# Shaping a minibinder for a bacterial hemerythrin

The target is a bacterial protein of the hemerythrin family, or possibly one domain of it. Its site is a helical surface mixing small, nonpolar side chains with polar and charged ones.

Target sequence: MTLIKWGEELSTGVGFVDSEHKMLVNMINELNDAMLEQHGKDVVGRIITRMAAYAKTHFAHEEKEMLACSFSGYKAHKKEHDDFIDKVADLKQELDEGRIMVTTDTMKFLKSWLTSHILVTDKLYVDSFVSHGVH

The 65-residue starting binder, which is the first lead: NSSRKFKMAIVIALLEMIQEYAEALANGDSKESAEELIEDILYRKIGAMSMLDELEEEEEEEKKQ

Every structure and binding outcome here is a computer prediction, and none has been measured.

## 1. F6E/E54S

Is F6E/E54S predicted to retain less affinity than the starting design? Yes, far less, and it finds no reliable pose. Binder Phe6 sits among target Thr49, Ala52, Val88, Ala89 and Lys92, while binder Glu54 forms salt bridges to target Lys56 and Lys78. Burying a charge or losing those bridges could each be costly.

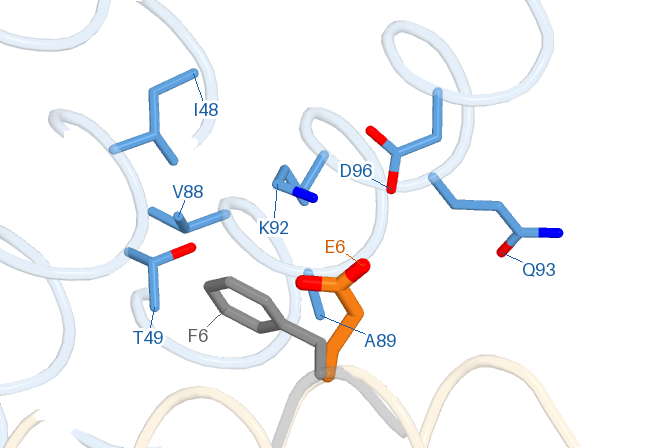
F6E overlaid on the earlier pose near target Thr49, Val88 and Lys92, with the old side chain gray, the new orange and target residues blue. In every panel, a dashed line is a polar contact in that particular model; the text goes by what most predictions agree on, which may be fewer bonds.

## 2. F6Y/I46Y

Does F6Y/I46Y hold the target more tightly? Seemingly not; its predicted grip loosens sharply, leaving the pose uncertain. Tyrosine adds a hydroxyl to binder Phe6 in its largely nonpolar pocket, and bulk where binder Ile46 meets target Lys64. Either might fit poorly.

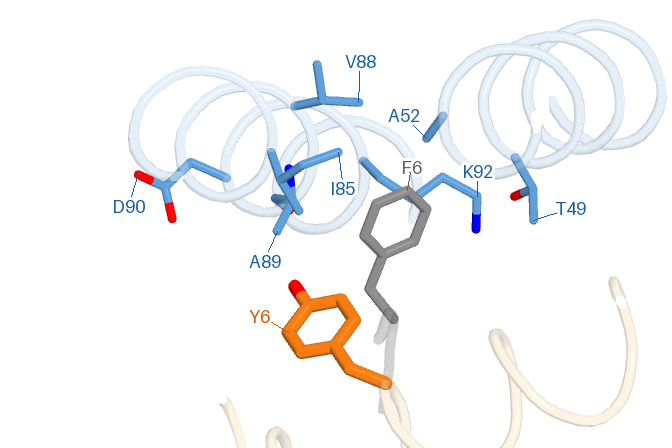
F6Y overlaid on the earlier pose near target Ala52, Val88 and Ala89.

## 3. L14F/R44K

For predicted binding, is L14F/R44K an upgrade or a downgrade? A large downgrade, with no dependable placement. Binder Leu14 rests on target Ala53, and binder Arg44 on target Tyr54. Phenylalanine may crowd the first contact, or lysine may poorly replace arginine's flat end at the second.

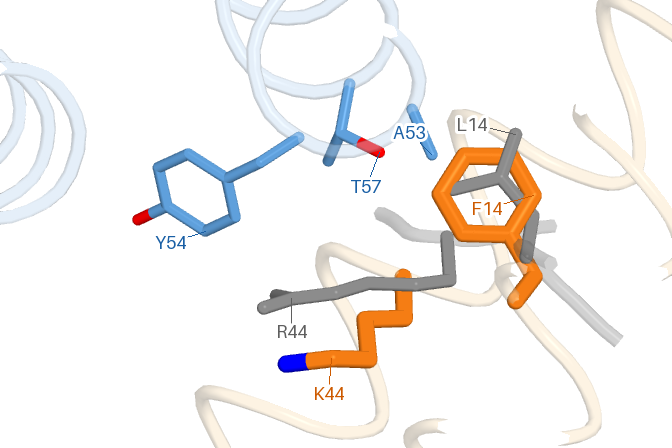
L14F/R44K beside target Ala53, Tyr54 and Thr57.

## 4. I10F

Would you expect I10F to destabilise the complex? Yes, it is likely much less stable, with no convincing pose. On the first helix, binder Ile10 lies against target Ala52 and Ala53. Such small residues let helices approach closely, probably too closely for a rigid ring.

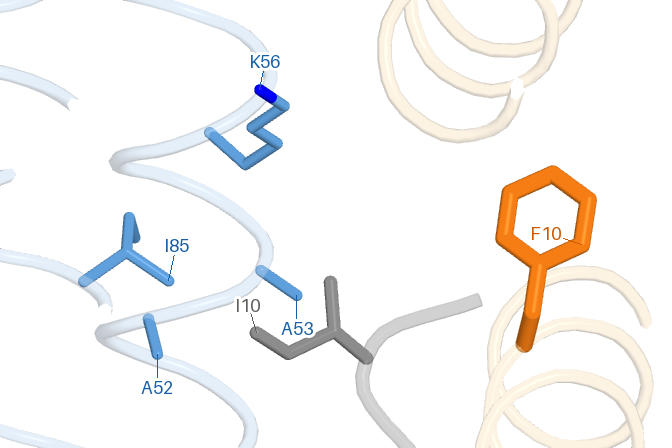
I10F overlaid on the earlier pose near target Ala52, Ala53 and Ile85.

## 5. A13I

Does A13I retain less predicted affinity than the current lead? Yes, much less, and its placement becomes unclear. Binder Ala13 only grazes target Thr49 and Ala53, but light contact need not mean spare room. A branched isoleucine may wedge the helices apart.

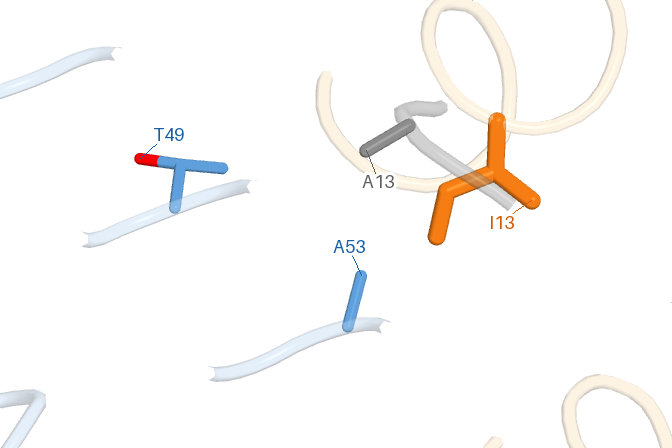
A13I overlaid on the earlier pose near target Thr49 and Ala53.

## 6. F6L/R44K

Does F6L/R44K grip more tightly? Seemingly not; modelled binding is far weaker and the pose unreliable. Leucine keeps binder position 6 nonpolar but may underfill the pocket by target Val88. R44K also appeared in variant 3, however, so neither swap can be singled out.

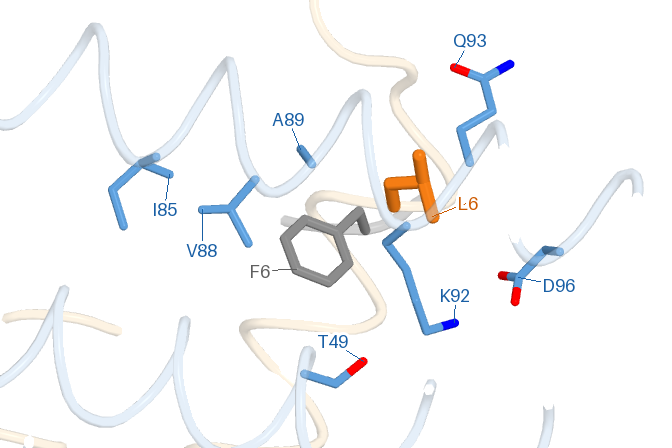
F6L among target Thr49, Val88, Ala89 and Lys92.

## 7. I46V

Is I46V an upgrade or a downgrade for predicted binding? Neither; it is a sideways move, and the starting design stays the lead. The shorter valine loses steady contact with target Lys64. Binder Leu14 and Arg44 gain contacts with target Thr57, while the salt bridge from binder Lys7 to target Asp86 disappears, as does binder Ser50's hydrogen bond to target Lys56. These shifts may cancel.

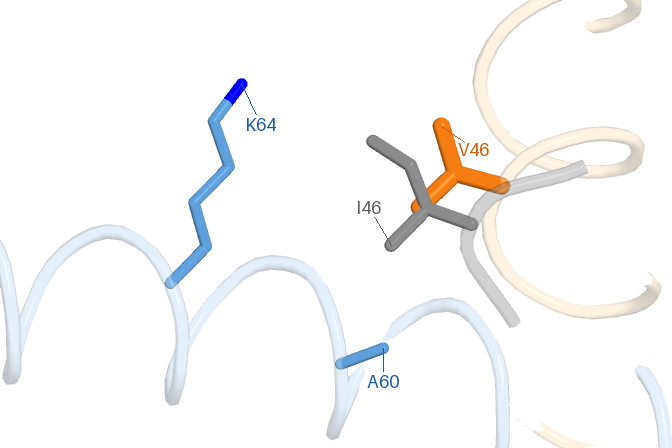
I46V beside target Ala60 and Lys64.

## 8. R44W/G47K

Would you expect R44W/G47K to destabilise the complex? Yes, likely severely, and no clear pose emerges. Tryptophan adds bulk where binder Arg44 meets target Tyr54. Binder Gly47 skims target Lys56, Thr57 and Ala60, so lysine there could bring both crowding and charge repulsion.

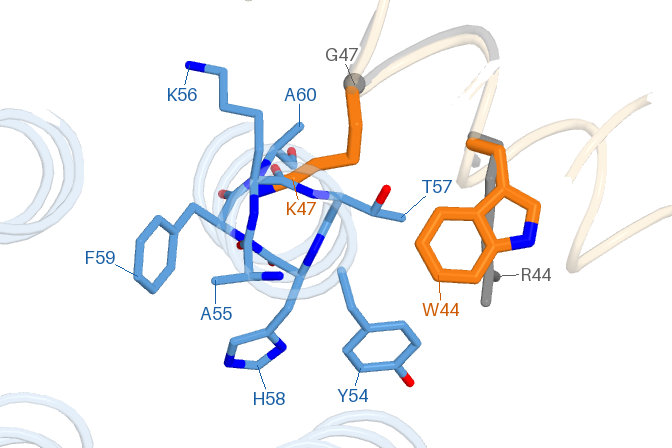
R44W/G47K overlaid on the earlier pose near target Tyr54, Lys56, Thr57 and Ala60.

## 9. M17E/L42Y

Is M17E/L42Y predicted to retain less affinity? No, it holds more and becomes the current lead. Binder Met17 lay against target Arg50, whereas Glu17 merely brushes target Ala53. Binder Tyr42 reaches target Lys64, which Leu42 did not steadily touch. Binder Ile46 also gains target Ala60, while binder Arg44 leaves target Tyr54. A ring along lysine's hydrocarbon stem plausibly helps, though the swaps are not separated.

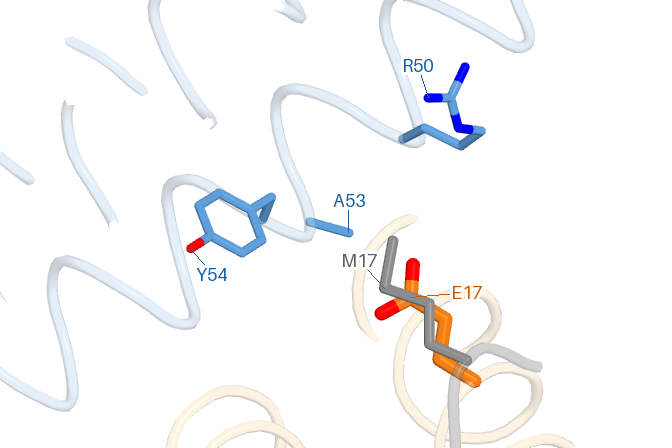
M17E near target Arg50, Ala53 and Tyr54.

## 10. E17F

Does E17F hold on more tightly? Seemingly not; the computed grip loosens greatly and the pose is unresolved. Binder Glu17 has only a glancing contact with target Ala53. A ring may be hard to accommodate in this lead, but the contacts do not explain so large a drop.

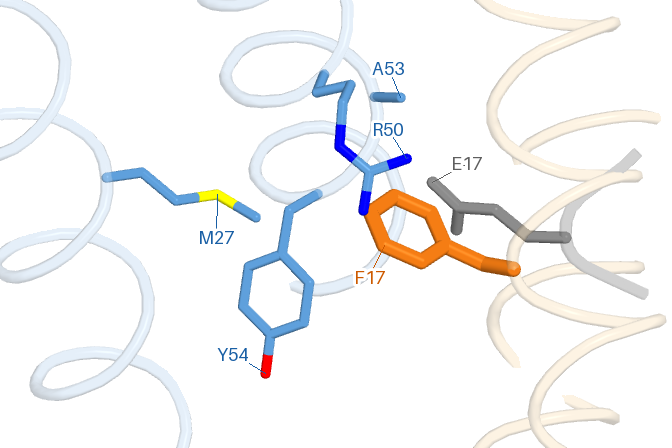
E17F near target Met27, Arg50, Ala53 and Tyr54.

## 11. S2N

For predicted binding, is S2N an upgrade or a downgrade? Neither, so it is not carried forward. In the binder's opening loop, Asn2 keeps serine's contact with target Gln93 and adds a hydrogen bond to target Glu97. At this edge, such a bond may simply replace one with water.

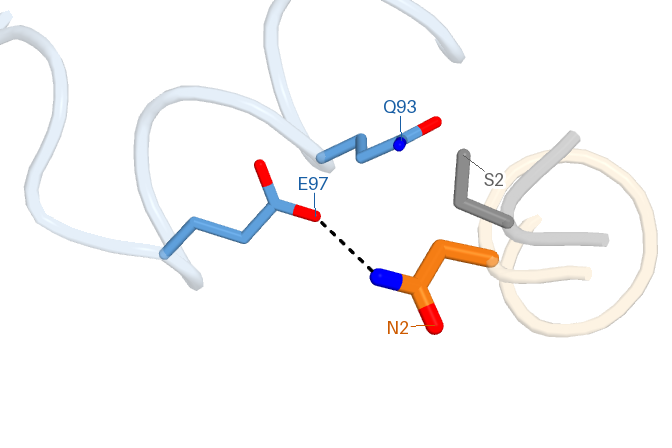
S2N beside target Gln93 and Glu97.

## 12. R44T/I46L

Would you expect R44T/I46L to destabilise the complex? No, the complex is likely stabilised, and both swaps are kept. Binder Arg44 now leans on target Thr57, which Thr44 hardly reaches. Binder Leu46 keeps isoleucine's contact with target Lys64 but loses Ala60. The contacts do not explain the gain, although leucine generally suits a helix better than isoleucine.

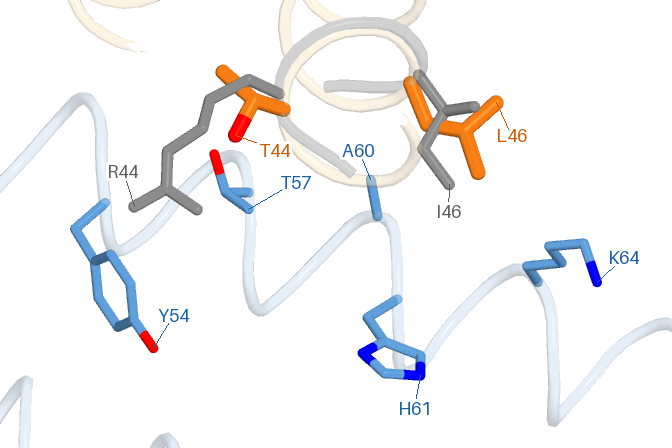
R44T/I46L near target Thr57, Ala60 and Lys64.

## 13. L14H

Does L14H retain less predicted affinity? No, it holds more and takes the lead. Binder Leu14 simply rested on target Ala53. His14 keeps that contact, meets target Lys56, and hydrogen-bonds to target Thr57 and the Ala53 backbone. Binder Leu46 also reaches target Ala60. Histidine probably suits this partly polar patch because its ring can both pack and bond.

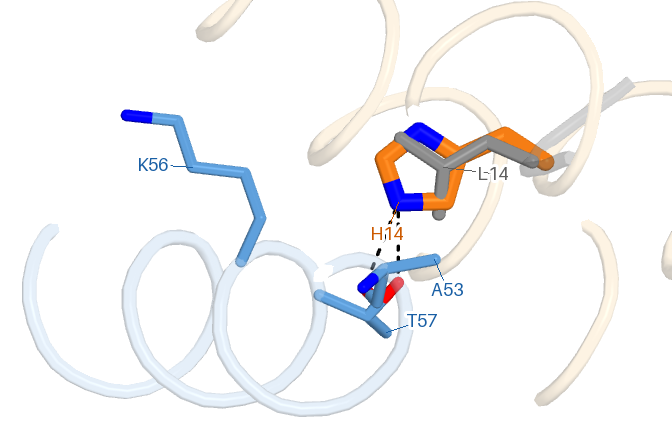
L14H beside target Ala53, Lys56 and Thr57.

## 14. S3H/E17F

Does S3H/E17F hold the target more tightly? Seemingly yes; its predicted grip firms, making it the current lead. Binder Ser3 only skimmed the target, but His3 lies against target Asp86 and Ala89 and hydrogen-bonds to Asp90. Binder Phe17 covers target Arg50, Ala53 and Tyr54, where glutamate made little contact. Binder Glu20 gains a salt bridge to target Arg50, while binder Ser50 loses its bond to target Lys56.

E17F alone fared far worse in variant 10, so its effect apparently depends on His3, the swaps adopted since, or both.

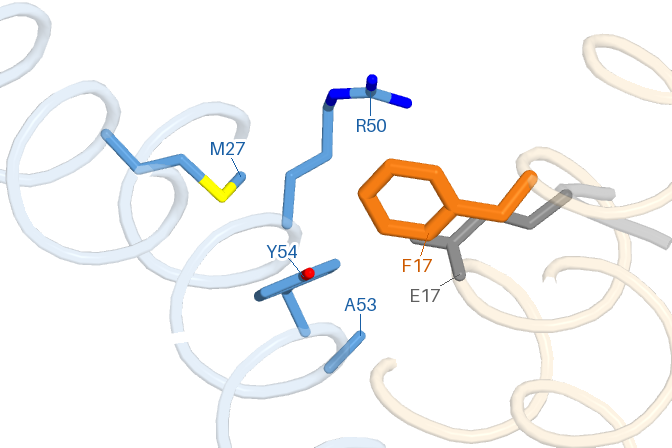
E17F near target Met27, Arg50, Ala53 and Tyr54.

## 15. K7R/I10M

Is K7R/I10M an upgrade or a downgrade for predicted binding? A downgrade, so the lead stands. Binder Arg7 preserves lysine's salt bridge to target Asp86, and binder Met10 extends beyond target Ala52 and Ala53 to Lys56 and Ile85. Despite other gains, binder His3, Phe17 and Leu46 lose target Asp86, Ala53 and Ala60, respectively. The longer side chains may shift the fit.

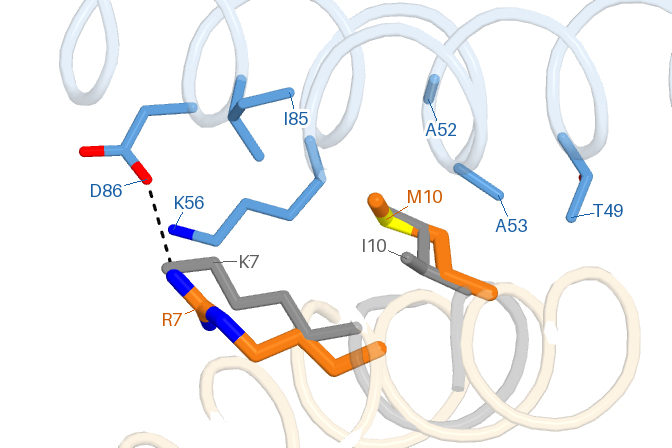
K7R/I10M near target Ala52, Ala53, Ile85 and Asp86.

## 16. H3Y/F17D

Would you expect H3Y/F17D to destabilise the complex? Yes, it is likely less stable, and neither swap is kept. Binder Tyr3 preserves histidine's contacts, including the hydrogen bond to target Asp90. Binder Asp17 loses the ring's hold on target Arg50, Ala53 and Tyr54, and binder Glu20's salt bridge goes too. Those losses suggest position 17 as the cause, without isolating it.

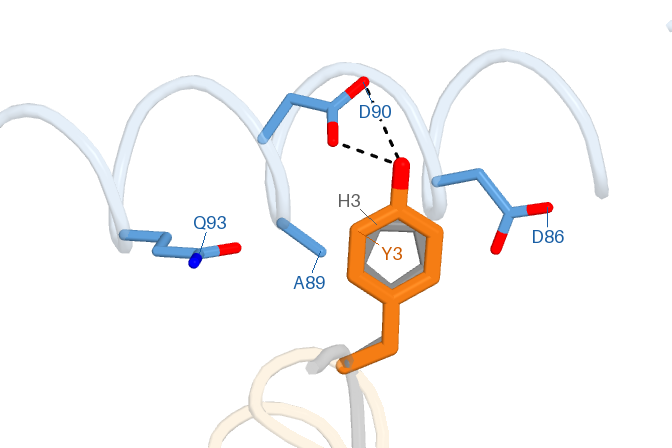
H3Y beside target Asp86, Ala89 and Asp90.

## What this target wants

Variant 14 is the best design, with far better predicted binding than the start and a confidently modelled interface. It carries S3H/L14H/M17F/L42Y/R44T/I46L.

Its sequence: NSHRKFKMAIVIAHLEFIQEYAEALANGDSKESAEELIEDIYYTKLGAMSMLDELEEEEEEEKKQ

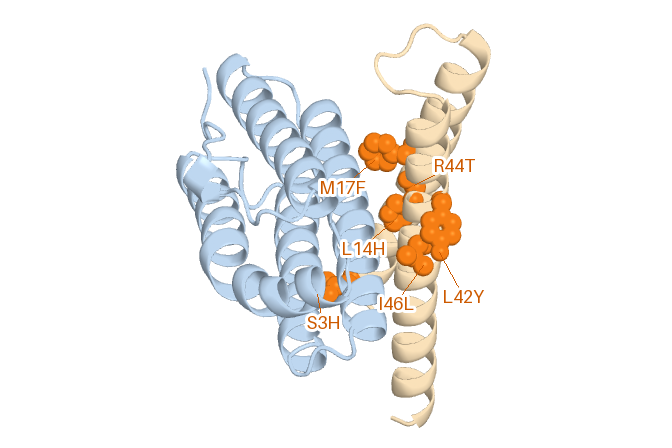
The final complex, with the target pale blue, the binder pale orange and side chains changed from the start as orange spheres.

On the binder's first helix, the predictions favor a close nonpolar fit: Phe6 in the pocket around target Val88, Ile10 against target Ala52 and Ala53, and a small Ala13. Polar partners flank this core, with binder His3 bonding to target Asp90, Lys7 to target Asp86, His14 to target Thr57 and Glu20 to target Arg50. Binder Phe17 suits target Arg50 and Tyr54, but is favored only alongside the other swaps.

On the second helix, the favored design sets Tyr42 and Leu46 against target Lys64, uses Tyr43 to hydrogen-bond with target His61, and meets target Lys56 with Met51 and Glu54.

The predictions argue against a ring at binder position 10 and bulk at 13. They also counsel caution in replacing binder Phe6 or Gly47, though these change only in paired swaps. Added contacts alone do not ensure better predicted binding, so each swap needs judging in the design that will carry it.